Substitutions in a minibinder against FliW

The target is the flagellar assembly factor FliW from Methylomagnum ishizawai.

Target sequence: MQALPTLAFGEQPIDPDTLIHFPEGIIGFEDCTSFKLFHEEGGEELVYWLQSADRPDLSLSVADPVRFGIHYDFALDDREAALIGLEQPEDAQILLVLYKKADQPGIHGAIGAPLVVNVKNRQALQKVLDNIESGALLNALVHAQTH

Starting binder: MFDFDEYDIEDSENAVETFRELLRAARREVREISDDEDLERRLEQYYINFLYAAEQGNEELLRIFFRNFRRFLRKKLQ

Here is the predicted structure of the unmutated complex.
């Protein structure tokens, strides 16, 4: 069941029993530093849940940005790379937090603050990017591709 | 004197408006102190993650979010 976690080279299942450690937490939940990654049984969707091991009531929906045509070319700075032990860019897997706006249909992604997971040691951080919108409606990209 | 600690939630229905008021006040402070684009982007990500927490309807998660957001504001705006 263990698979290689890569964003750019096809689908690799993330081991659902694997803990991912966020030394600084996630924005708004900075004191939650341990998460498990899940996907729904029986679904073929690439939506995963990032379940806090610190707080049973915190679970975030996340997805692979490549499925929505989003390709990142940013780099971590020296502090960020040291924080999660990232030695090579190909060791990073990117995940987007998904959310809904109450007054809008569709699912949005926090494209301006991707989660960066080092697949070699399962350390991760959330990086706020410049020059990118904070969030975007993801269904628009999928709908354009299907029609 | 603006006091970020005065903002508190009583239930999930007023939490969205309370957070918007706190965020609006925080944005004013950021513009006055530094016009710091990185800080403004980080405030927007707090709003995005707040929307996720508020969708869950879980008052305890919202209280934790508010506590962490206020702690962040104190560190950055004090």
């Amino acid at each position: 069941m263990q698979a290689l976690p890569t964003l750019a080279f096809g689908e690799q299942p993330i081991d659902p029993d694997t803990l991912i450690h966020f030394p600084e937490g996630i924005i708004g939940f900075e004191d939650c530093t341990s998460f498990k990654l899940f996907h729904e049984e029986g679904g073929e969707e690439l939506v995963y849940w990032l379940q806090s091991a610190d707080r049973p009531d915190l679970s975030l929906s996340v997805a692979d940005p490549v499925r929505f045509g989003i390709h990142y070319d940013f780099a971590l700075d020296d502090r960020e790379a040291a924080l999660i032990g990232l030695e090579q860019p190909e060791d990073a897997q990117i995940l987007l937090v998904l959310y809904k706006k109450a007054d809008q249909p569709g699912i949005h992604g926090a494209i301006g603050a991707p989660l960066v997971v080092n697949v070699k040691n399962r350390q991760a951080l959330q990086k706020v990017l410049d020059n990118i919108e904070s969030g975007a409606l993801l269904n628009a990209l999928v709908h354009a591709q299907t029609h | 004197m603006f006091d970020f600690d005065e903002y508190d939630i009583e239930d999930s229905e007023n939490a969205v408006e309370t957070f918007r008021e706190l965020l609006r006040a925080a944005r004013r402070e950021v513009r006055e102190i530094s016009d710091d684009e990185d800080l403004e982007r980080r405030l927007e990500q707090y709003y995005i993650n707040f929307l996720y927490a508020a969708e869950q309807g879980n008052e305890e998660l919202l209280r934790i979010f508010f506590r962490n957001f206020r702690r962040f504001l104190r560190k950055k705006l004090q």

All structures and effects on binding described here come from computed models of the complex, not from measurements.

Round 1 makes Glu55→Lys and Asn68→Lys in the starting binder, our first template. Glu55 rests against the target's Lys100, while Asn68 hydrogen-bonds to the target's Gly28 backbone and Asp31. The variant ranks far worse, and the model cannot place it reliably. Lys55 would face another positive charge, and Lys68 may be too long to keep asparagine's bonds; either could be responsible.

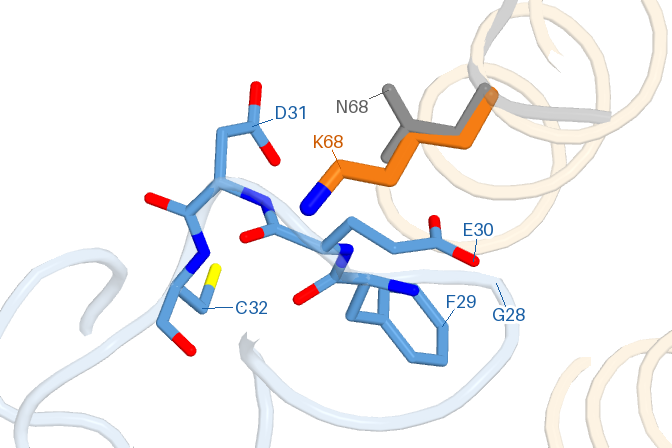
Asn68→Lys laid onto the template's pose near target Gly28, Glu30 and Asp31, with the old side chain gray, the new one orange and target residues blue. Dashes in these pictures mark polar contacts in a single prediction; the text follows the consensus of the predictions, so the two can differ.

Round 2 tries Ile48→Ser and Leu61→Arg. Ile48, on the binder's second helix, lies against target Tyr99 and Ser134; Leu61, on the third, meets target Asp57 and Leu58. By the model, this pair is much less likely to bind, and no dependable pose emerges. Serine would give up most of isoleucine's nonpolar surface, a plausible cost, though this round cannot separate the two changes.

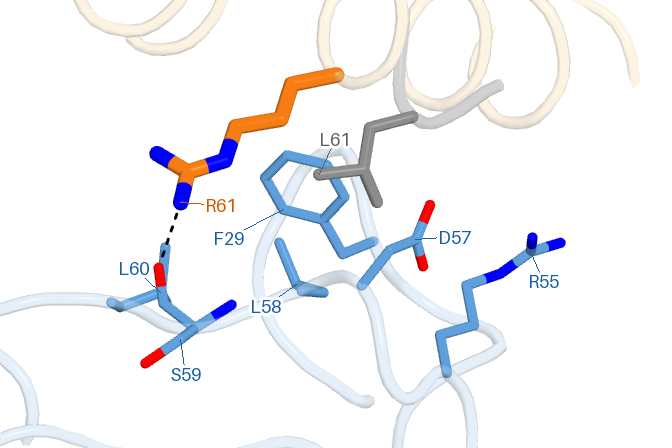
Leu61→Arg beside target Phe29, Asp57 and Leu58.

Round 3 pairs Arg41→Met with Leu61→Phe. Arg41, on the second helix, leans on target Asp130, and Leu61 on Asp57 and Leu58. The result ranks worse. Met41 shifts to target Val128 and Ser134, Phe61 keeps leucine's partners, and binder Arg42 loses target Ile27. Removing a positive charge near Asp130 may hurt, as may the extra bulk at 61.

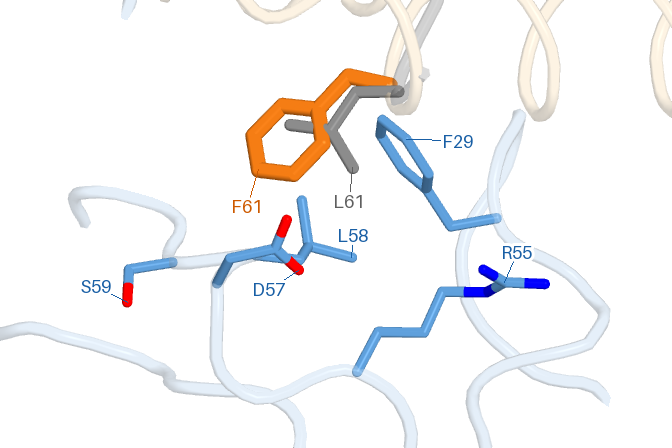
Leu61→Phe with target Phe29, Asp57 and Leu58.

In round 4 the substitutions are Tyr46→Phe and Arg67→Asn. Tyr46 covers target Ile27, Gly28 and Glu30 and hydrogen-bonds to that glutamate, while Arg67 forms a salt bridge with target Asp31. The model finds binding less likely. Phe46 still covers Ile27 and Gly28 but loses Glu30, and Asn67 has no lasting contact. Both changes remove a partner for this acidic loop, which probably explains the decline.

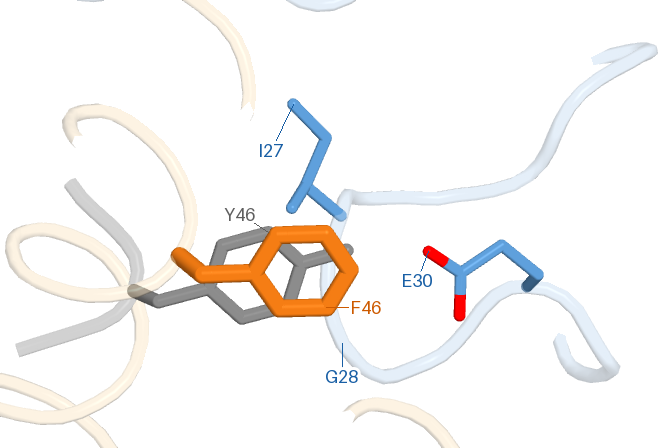
Tyr46→Phe next to target Ile27, Gly28 and Glu30.

Round 5 combines Glu44→Arg with Leu61→Phe. Glu44 sits against target Ser134, and Leu61 against Asp57 and Leu58. This variant ranks below the template. Arg44 only grazes Ser134 and Phe61 finds no new partner, although binder Glu60 gains a salt bridge to target Arg55. Phenylalanine at 61 now appears in two poorer designs, which casts suspicion on it without isolating it.

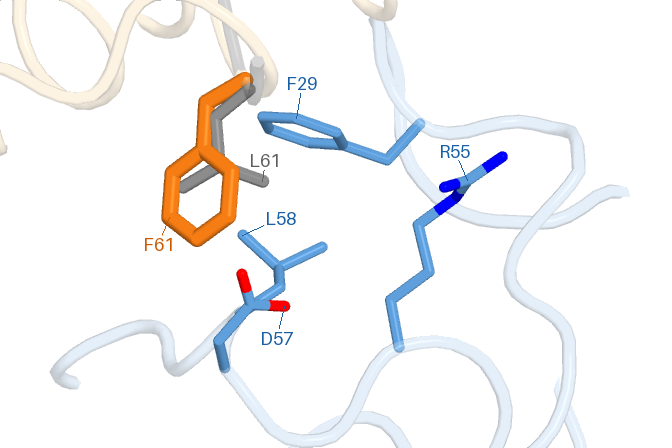
Leu61→Phe among target Arg55, Asp57 and Leu58.

Round 6 introduces Tyr46→Gln and Ile48→Asp. The tyrosine contacts the target's Ile27, Gly28 and Glu30, and the isoleucine its Tyr99 and Ser134. The ranking falls steeply, with no trustworthy arrangement of the complex. Two large packing side chains become polar at once, and burying aspartate against Tyr99 would likely be costly, since a charge must shed water to enter an interface.

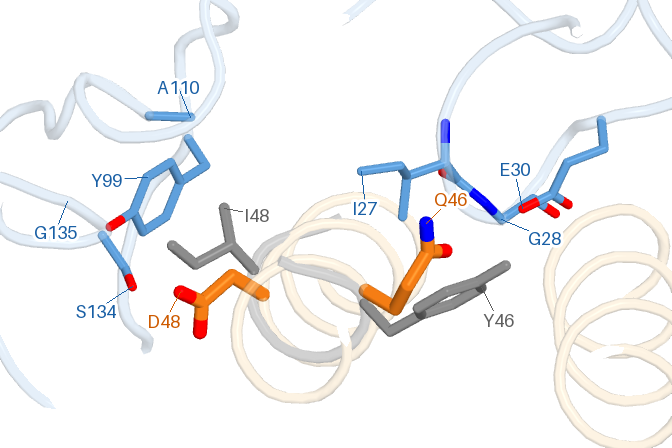
Tyr46→Gln and Ile48→Asp, laid onto the template's pose, with target Ile27, Glu30, Tyr99 and Ser134.

Round 7 changes the third helix with Asn68→Glu and Arg71→Lys. Asn68 bonds to the target's Gly28 backbone and Asp31, which Arg71 only brushes. The design is far less likely to bind, by the model, and its pose is uncertain. Glutamate cannot donate hydrogen bonds as asparagine does, and it would bring negative charge toward target Glu30 and Asp31. That makes it the likelier culprit, though Lys71 is not cleared.

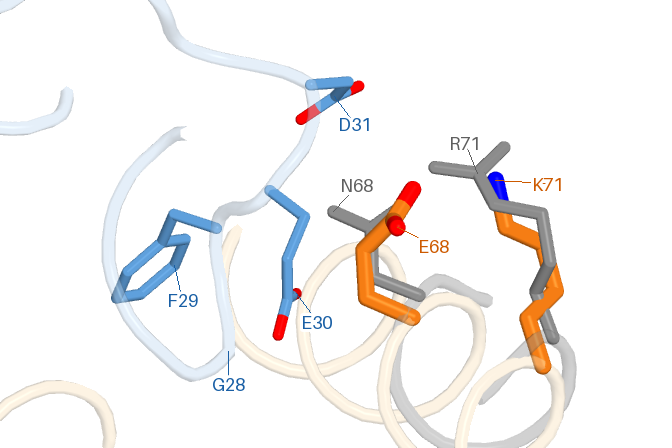
Asn68→Glu and Arg71→Lys near target Gly28, Glu30 and Asp31.

Round 8 makes Ile64→Val and Phe65→Tyr. Ile64 touches target Arg55, and Phe65 lies over target Gly28 and Phe29. The pair ranks worse. Tyr65 keeps the same neighbors, while the shorter Val64 hardly reaches Arg55 or Gly28. New contacts appear elsewhere, including a bond from binder Gln56 to the target's Ser59 backbone, but they may not offset looser packing at 64 or added bulk at 65.

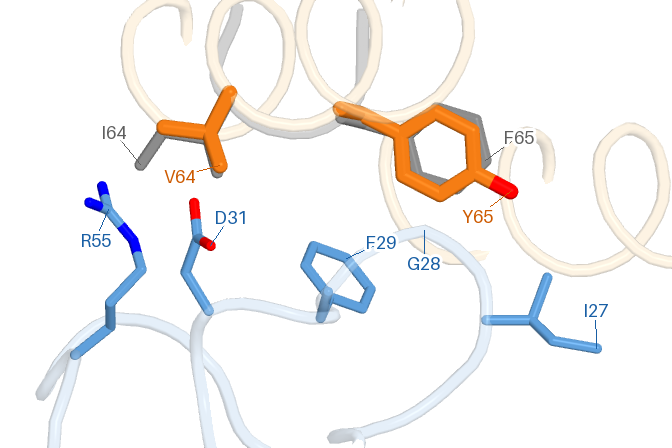
Ile64→Val and Phe65→Tyr with target Gly28, Phe29 and Arg55.

Round 9 brings Glu37→Lys and Phe65→Asn. Glu37, on the second helix, has no stable contact with the target, whereas Phe65 covers its Gly28 and Phe29. This design ranks better and becomes the template, carrying both substitutions forward. Lys37 just reaches target Asp130, and Asn65 keeps Phe29 while leaving Gly28. Binder Arg41 and Arg42 now meet target Val128, which binder Gln45 leaves, and binder Asp38 meets Asp130. A friendlier charge near Asp130, less crowding at Gly28, or both could account for the gain.

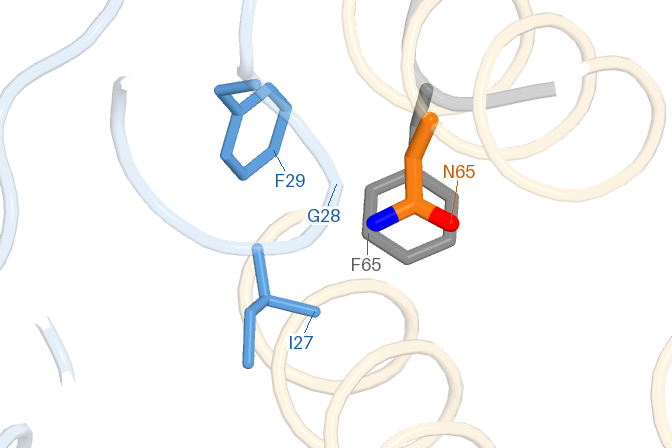
Phe65→Asn beside target Ile27, Gly28 and Phe29.

Round 10 tests Tyr52→Phe and Arg71→Ile. Tyr52, on the second helix, lies against target Ser59 and Leu60 and hydrogen-bonds to the Ser59 backbone; Arg71 has no persistent contact. Predicted binding becomes much less likely, and the model settles on no clear pose. Phenylalanine may keep the cost of fitting a ring there without the bond that repays it, but an effect of Ile71 cannot be excluded.

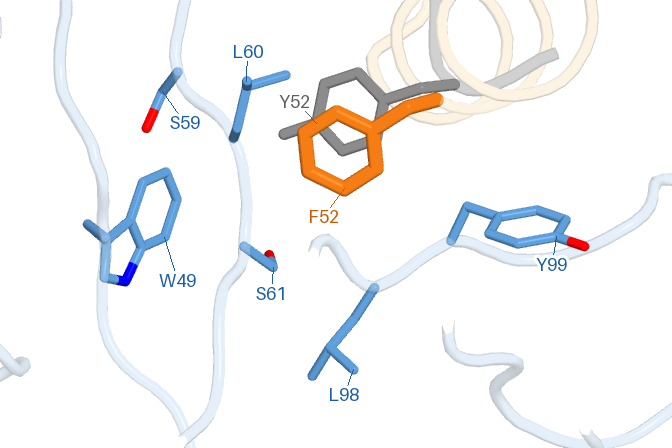
Tyr52→Phe near target Ser59, Leu60 and Tyr99.

Round 11 applies Asn49→Tyr and Asn65→Leu. Both asparagines touch target Phe29, and Asn49 also bonds to the target's Ile27 backbone. The variant ranks worse than the template. Tyr49 reaches target Ile27, Phe29 and Val97 and bonds to Gln126, but the backbone bond is gone. Leu65 spreads back onto Gly28, and binder Arg42 loses Ile27. The larger side chains may keep the binder from seating closely on this loop.

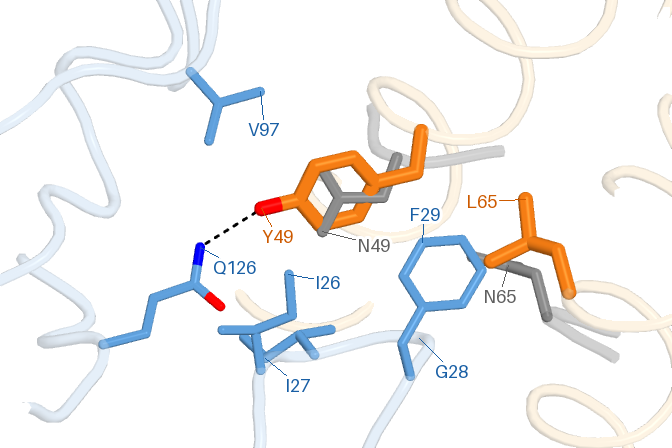
Asn49→Tyr and Asn65→Leu with target Ile27, Gly28, Phe29 and Gln126.

Round 12 joins Asp38→Glu with Leu61→Arg. Asp38 sits against the like-charged target Asp130, and Leu61 now contacts target Phe29, Asp57 and Leu58. The ranking is about unchanged, so the template stays. Glu38 moves to target Val128. Arg61 keeps Phe29 and Leu58 and bridges to target Asp31, but it approaches the positive Arg55, and binder Arg67 loses its own bridge to Asp31. Gains and losses seem to cancel. Since arginine is tolerated here, Ser48 looks the likelier problem in round 2, though the template differs.

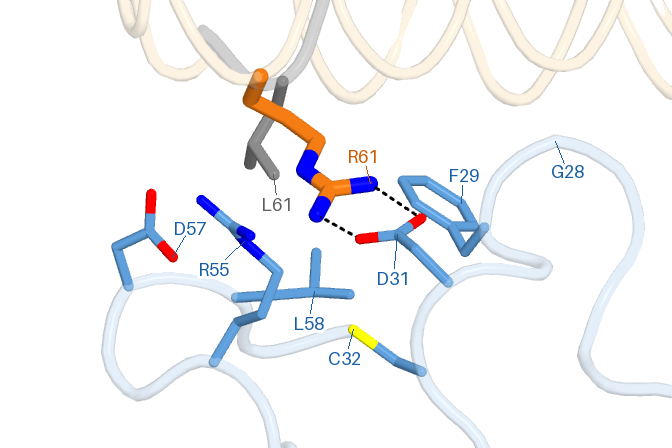
Leu61→Arg among target Phe29, Asp31, Arg55 and Leu58.

Round 13 makes Asp38→Glu together with Tyr52→Ala. Asp38 again starts beside target Asp130, and Tyr52 against Ser59 and Leu60, bonded to the Ser59 backbone. The model rates this design more likely to bind, and it becomes the template with both changes. Glu38 rests on target Val128, while Ala52 only skims Ser59, Leu60 and the stretch from Val97 to Tyr99. Binder Asn49 gains a bond to target Gln126, and binder Ala53 meets Phe29, although binder Arg67 loses its bridge to Asp31. Removing the ring may let the helix settle closer, and Glu38 may ease repulsion from Asp130. Glu38 brought no net gain in round 12, which points toward alanine without proving it.

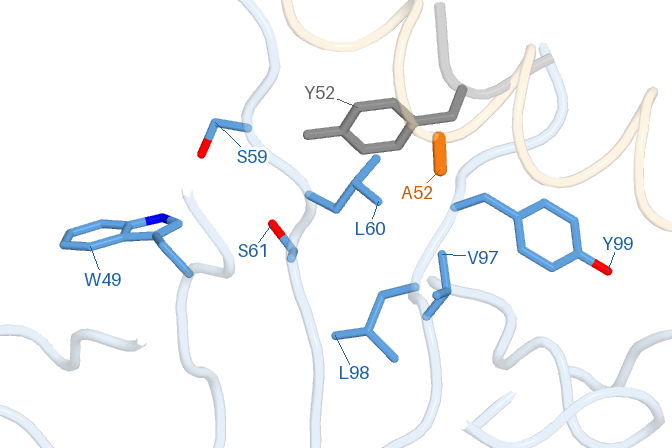
Tyr52→Ala with target Ser59, Leu60, Val97, Leu98 and Tyr99.

Round 14 tries Arg42→Leu and Ala52→Ser. Arg42 lies along target Ile27 and Val128, and Ala52 lightly touches the strands around target Leu60 and Leu98. This one ranks worse. Leu42 keeps arginine's partners, and Ser52 adds a hydrogen bond to the target's Leu98 backbone. The contacts do not explain the decline, a reminder that an extra bond need not improve a design.

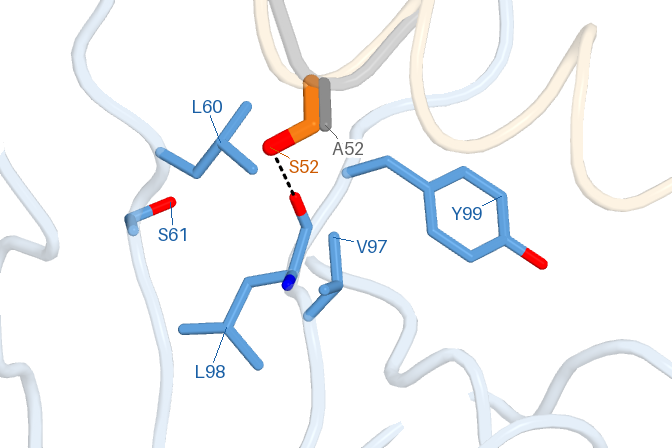
Ala52→Ser near target Leu60, Leu98 and Tyr99.

Round 15 pairs Arg41→Lys with Ala52→Gln. Arg41 now touches target Val128 and bonds to the Ile132 backbone, while Ala52 makes only glancing contacts. By the model, binding is about as likely as before, and neither change is kept. Lys41 preserves the backbone bond and shifts toward target Asp130. Gln52 meets target Leu60 and Tyr99 and bonds to the Leu98 backbone, but binder Asn49 loses its bond to Gln126 and Ala53 leaves Phe29. A flexible side chain apparently fits at 52, trading some contacts for others.

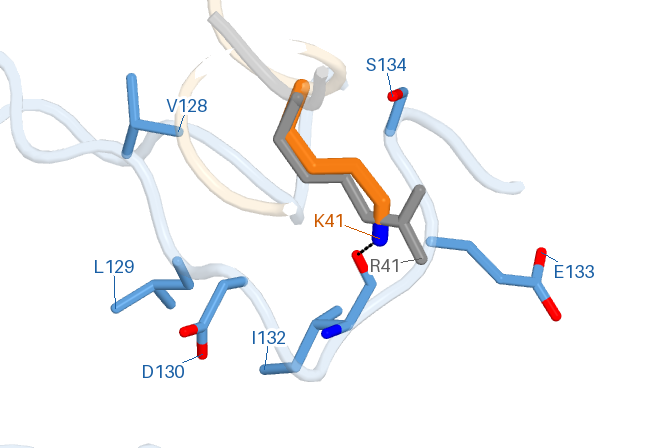
Arg41→Lys beside target Val128, Asp130 and Ile132.

Round 16 introduces Gln45→Lys and Leu61→Gln. Gln45, on the second helix, nestles against target Ile27, Ala113 and Gln126; Leu61 touches target Phe29, Arg55, Asp57 and Leu58. The design ranks far below the template. Lys45 bonds to target Ser134 but sits among the nonpolar Ile27, Ala113 and Val128. Gln61 bonds to the Asp57 backbone while losing Phe29 and Arg55, and binder Arg41 swaps its Ile132 bond for a salt bridge to Asp130. A charge buried at 45 and weaker packing at 61 are both plausible causes.

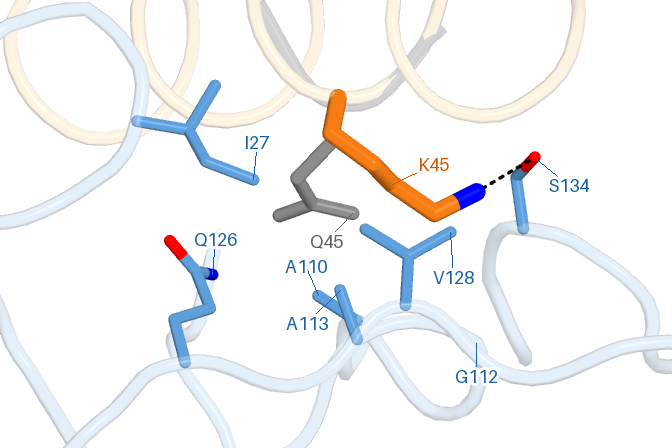
Gln45→Lys among target Ile27, Ala113, Val128 and Ser134.

Round 17 makes Glu38→Lys and Arg41→Lys. Both original residues touch target Val128, and Arg41 bonds to the Ile132 backbone. The variant ranks level with the template, which is retained. Both lysines contact target Asp130, and Lys41 keeps the backbone bond, but Lys38 also nears the target's Lys127. Attraction and repulsion may balance at 38.

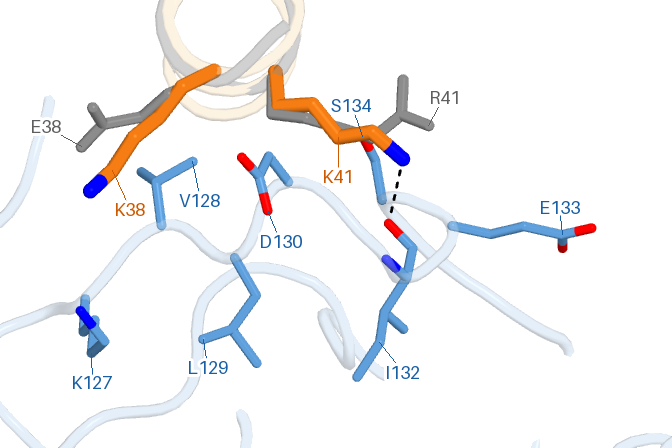
Glu38→Lys and Arg41→Lys with target Lys127, Asp130 and Ile132.

Round 18 combines Glu32→Arg with Arg41→Lys. Glu32, on the first helix, makes no regular target contact, while Arg41 holds Val128 and the Ile132 backbone. The ranking hardly moves, and the template stands. Arg32 also stays clear of the target, and Lys41 again touches Asp130 and bonds to Ile132. This is the cleanest indication that lysine can stand in for arginine at 41.

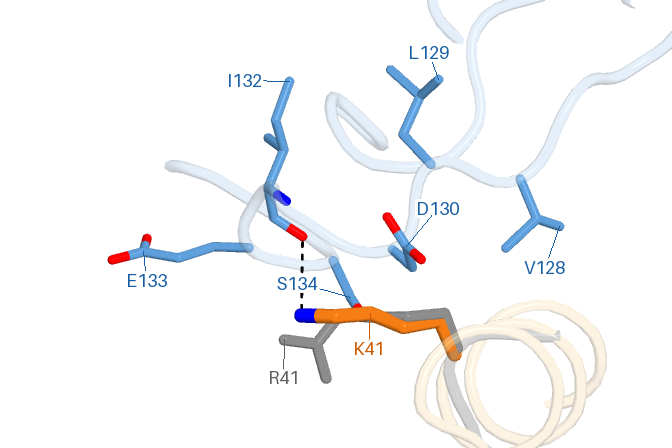
Arg41→Lys near target Val128, Asp130 and Ile132.

Round 19 tests Asn58→His and Glu60→Asp. Asn58, in the loop between the second and third helices, hydrogen-bonds to target Asp57, and Glu60 grazes target Arg55. The model sees little difference, so the template is unchanged. His58 touches Asp57 without the bond, and Asp60 brushes Arg55 and Asp57. These contacts probably contribute little.

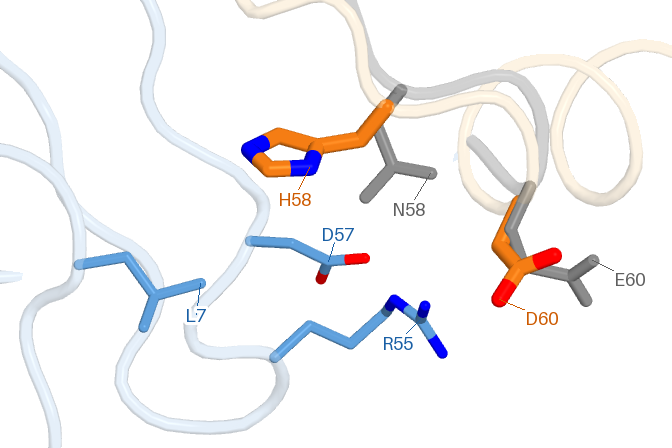
Asn58→His and Glu60→Asp beside target Arg55 and Asp57.

The best design overall is the template from round 13, carrying Glu37→Lys, Asp38→Glu, Tyr52→Ala and Phe65→Asn. It ranks far better than the starting binder, and its interface is predicted with confidence.

Final binder: MFDFDEYDIEDSENAVETFRELLRAARREVREISDDKELERRLEQYYINFLAAAEQGNEELLRINFRNFRRFLRKKLQ

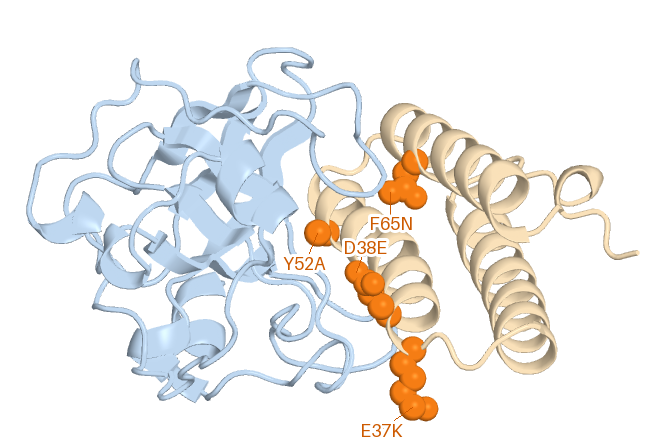
The final complex, with the target pale blue, the binder pale orange and the side chains that differ from the start as orange spheres.

The predictions favor a binder whose second and third helices fit closely around the target's loop from Ile27 to Glu30. Because substitutions came in pairs, preferences at single positions remain inferences. Along that loop, the favored residues are asparagines at binder positions 49 and 68 for backbone hydrogen bonds, tyrosine at 46 to pack and bond to Glu30, and neutral glutamine at 45 against Ile27 and Ala113. Nonpolar packing is favored from Ile48 against target Tyr99, Leu61 against Phe29 and Leu58, and Ile64 against Arg55, although arginine is tolerated at 61.

Near target Val128, Asp130 and Ile132, the models favor arginine or lysine at binder position 41, arginine at 42, and possibly lysine at 37 and a longer side chain than aspartate at 38. Alanine or glutamine suits 52, and asparagine suits 65, where the poorer-ranking designs have bulkier residues touching Gly28. The changes to avoid, by these predictions, are charges at 45 or 68, small polar or acidic residues at 48, lysine at 55 facing target Lys100, and phenylalanine at 52 or 61.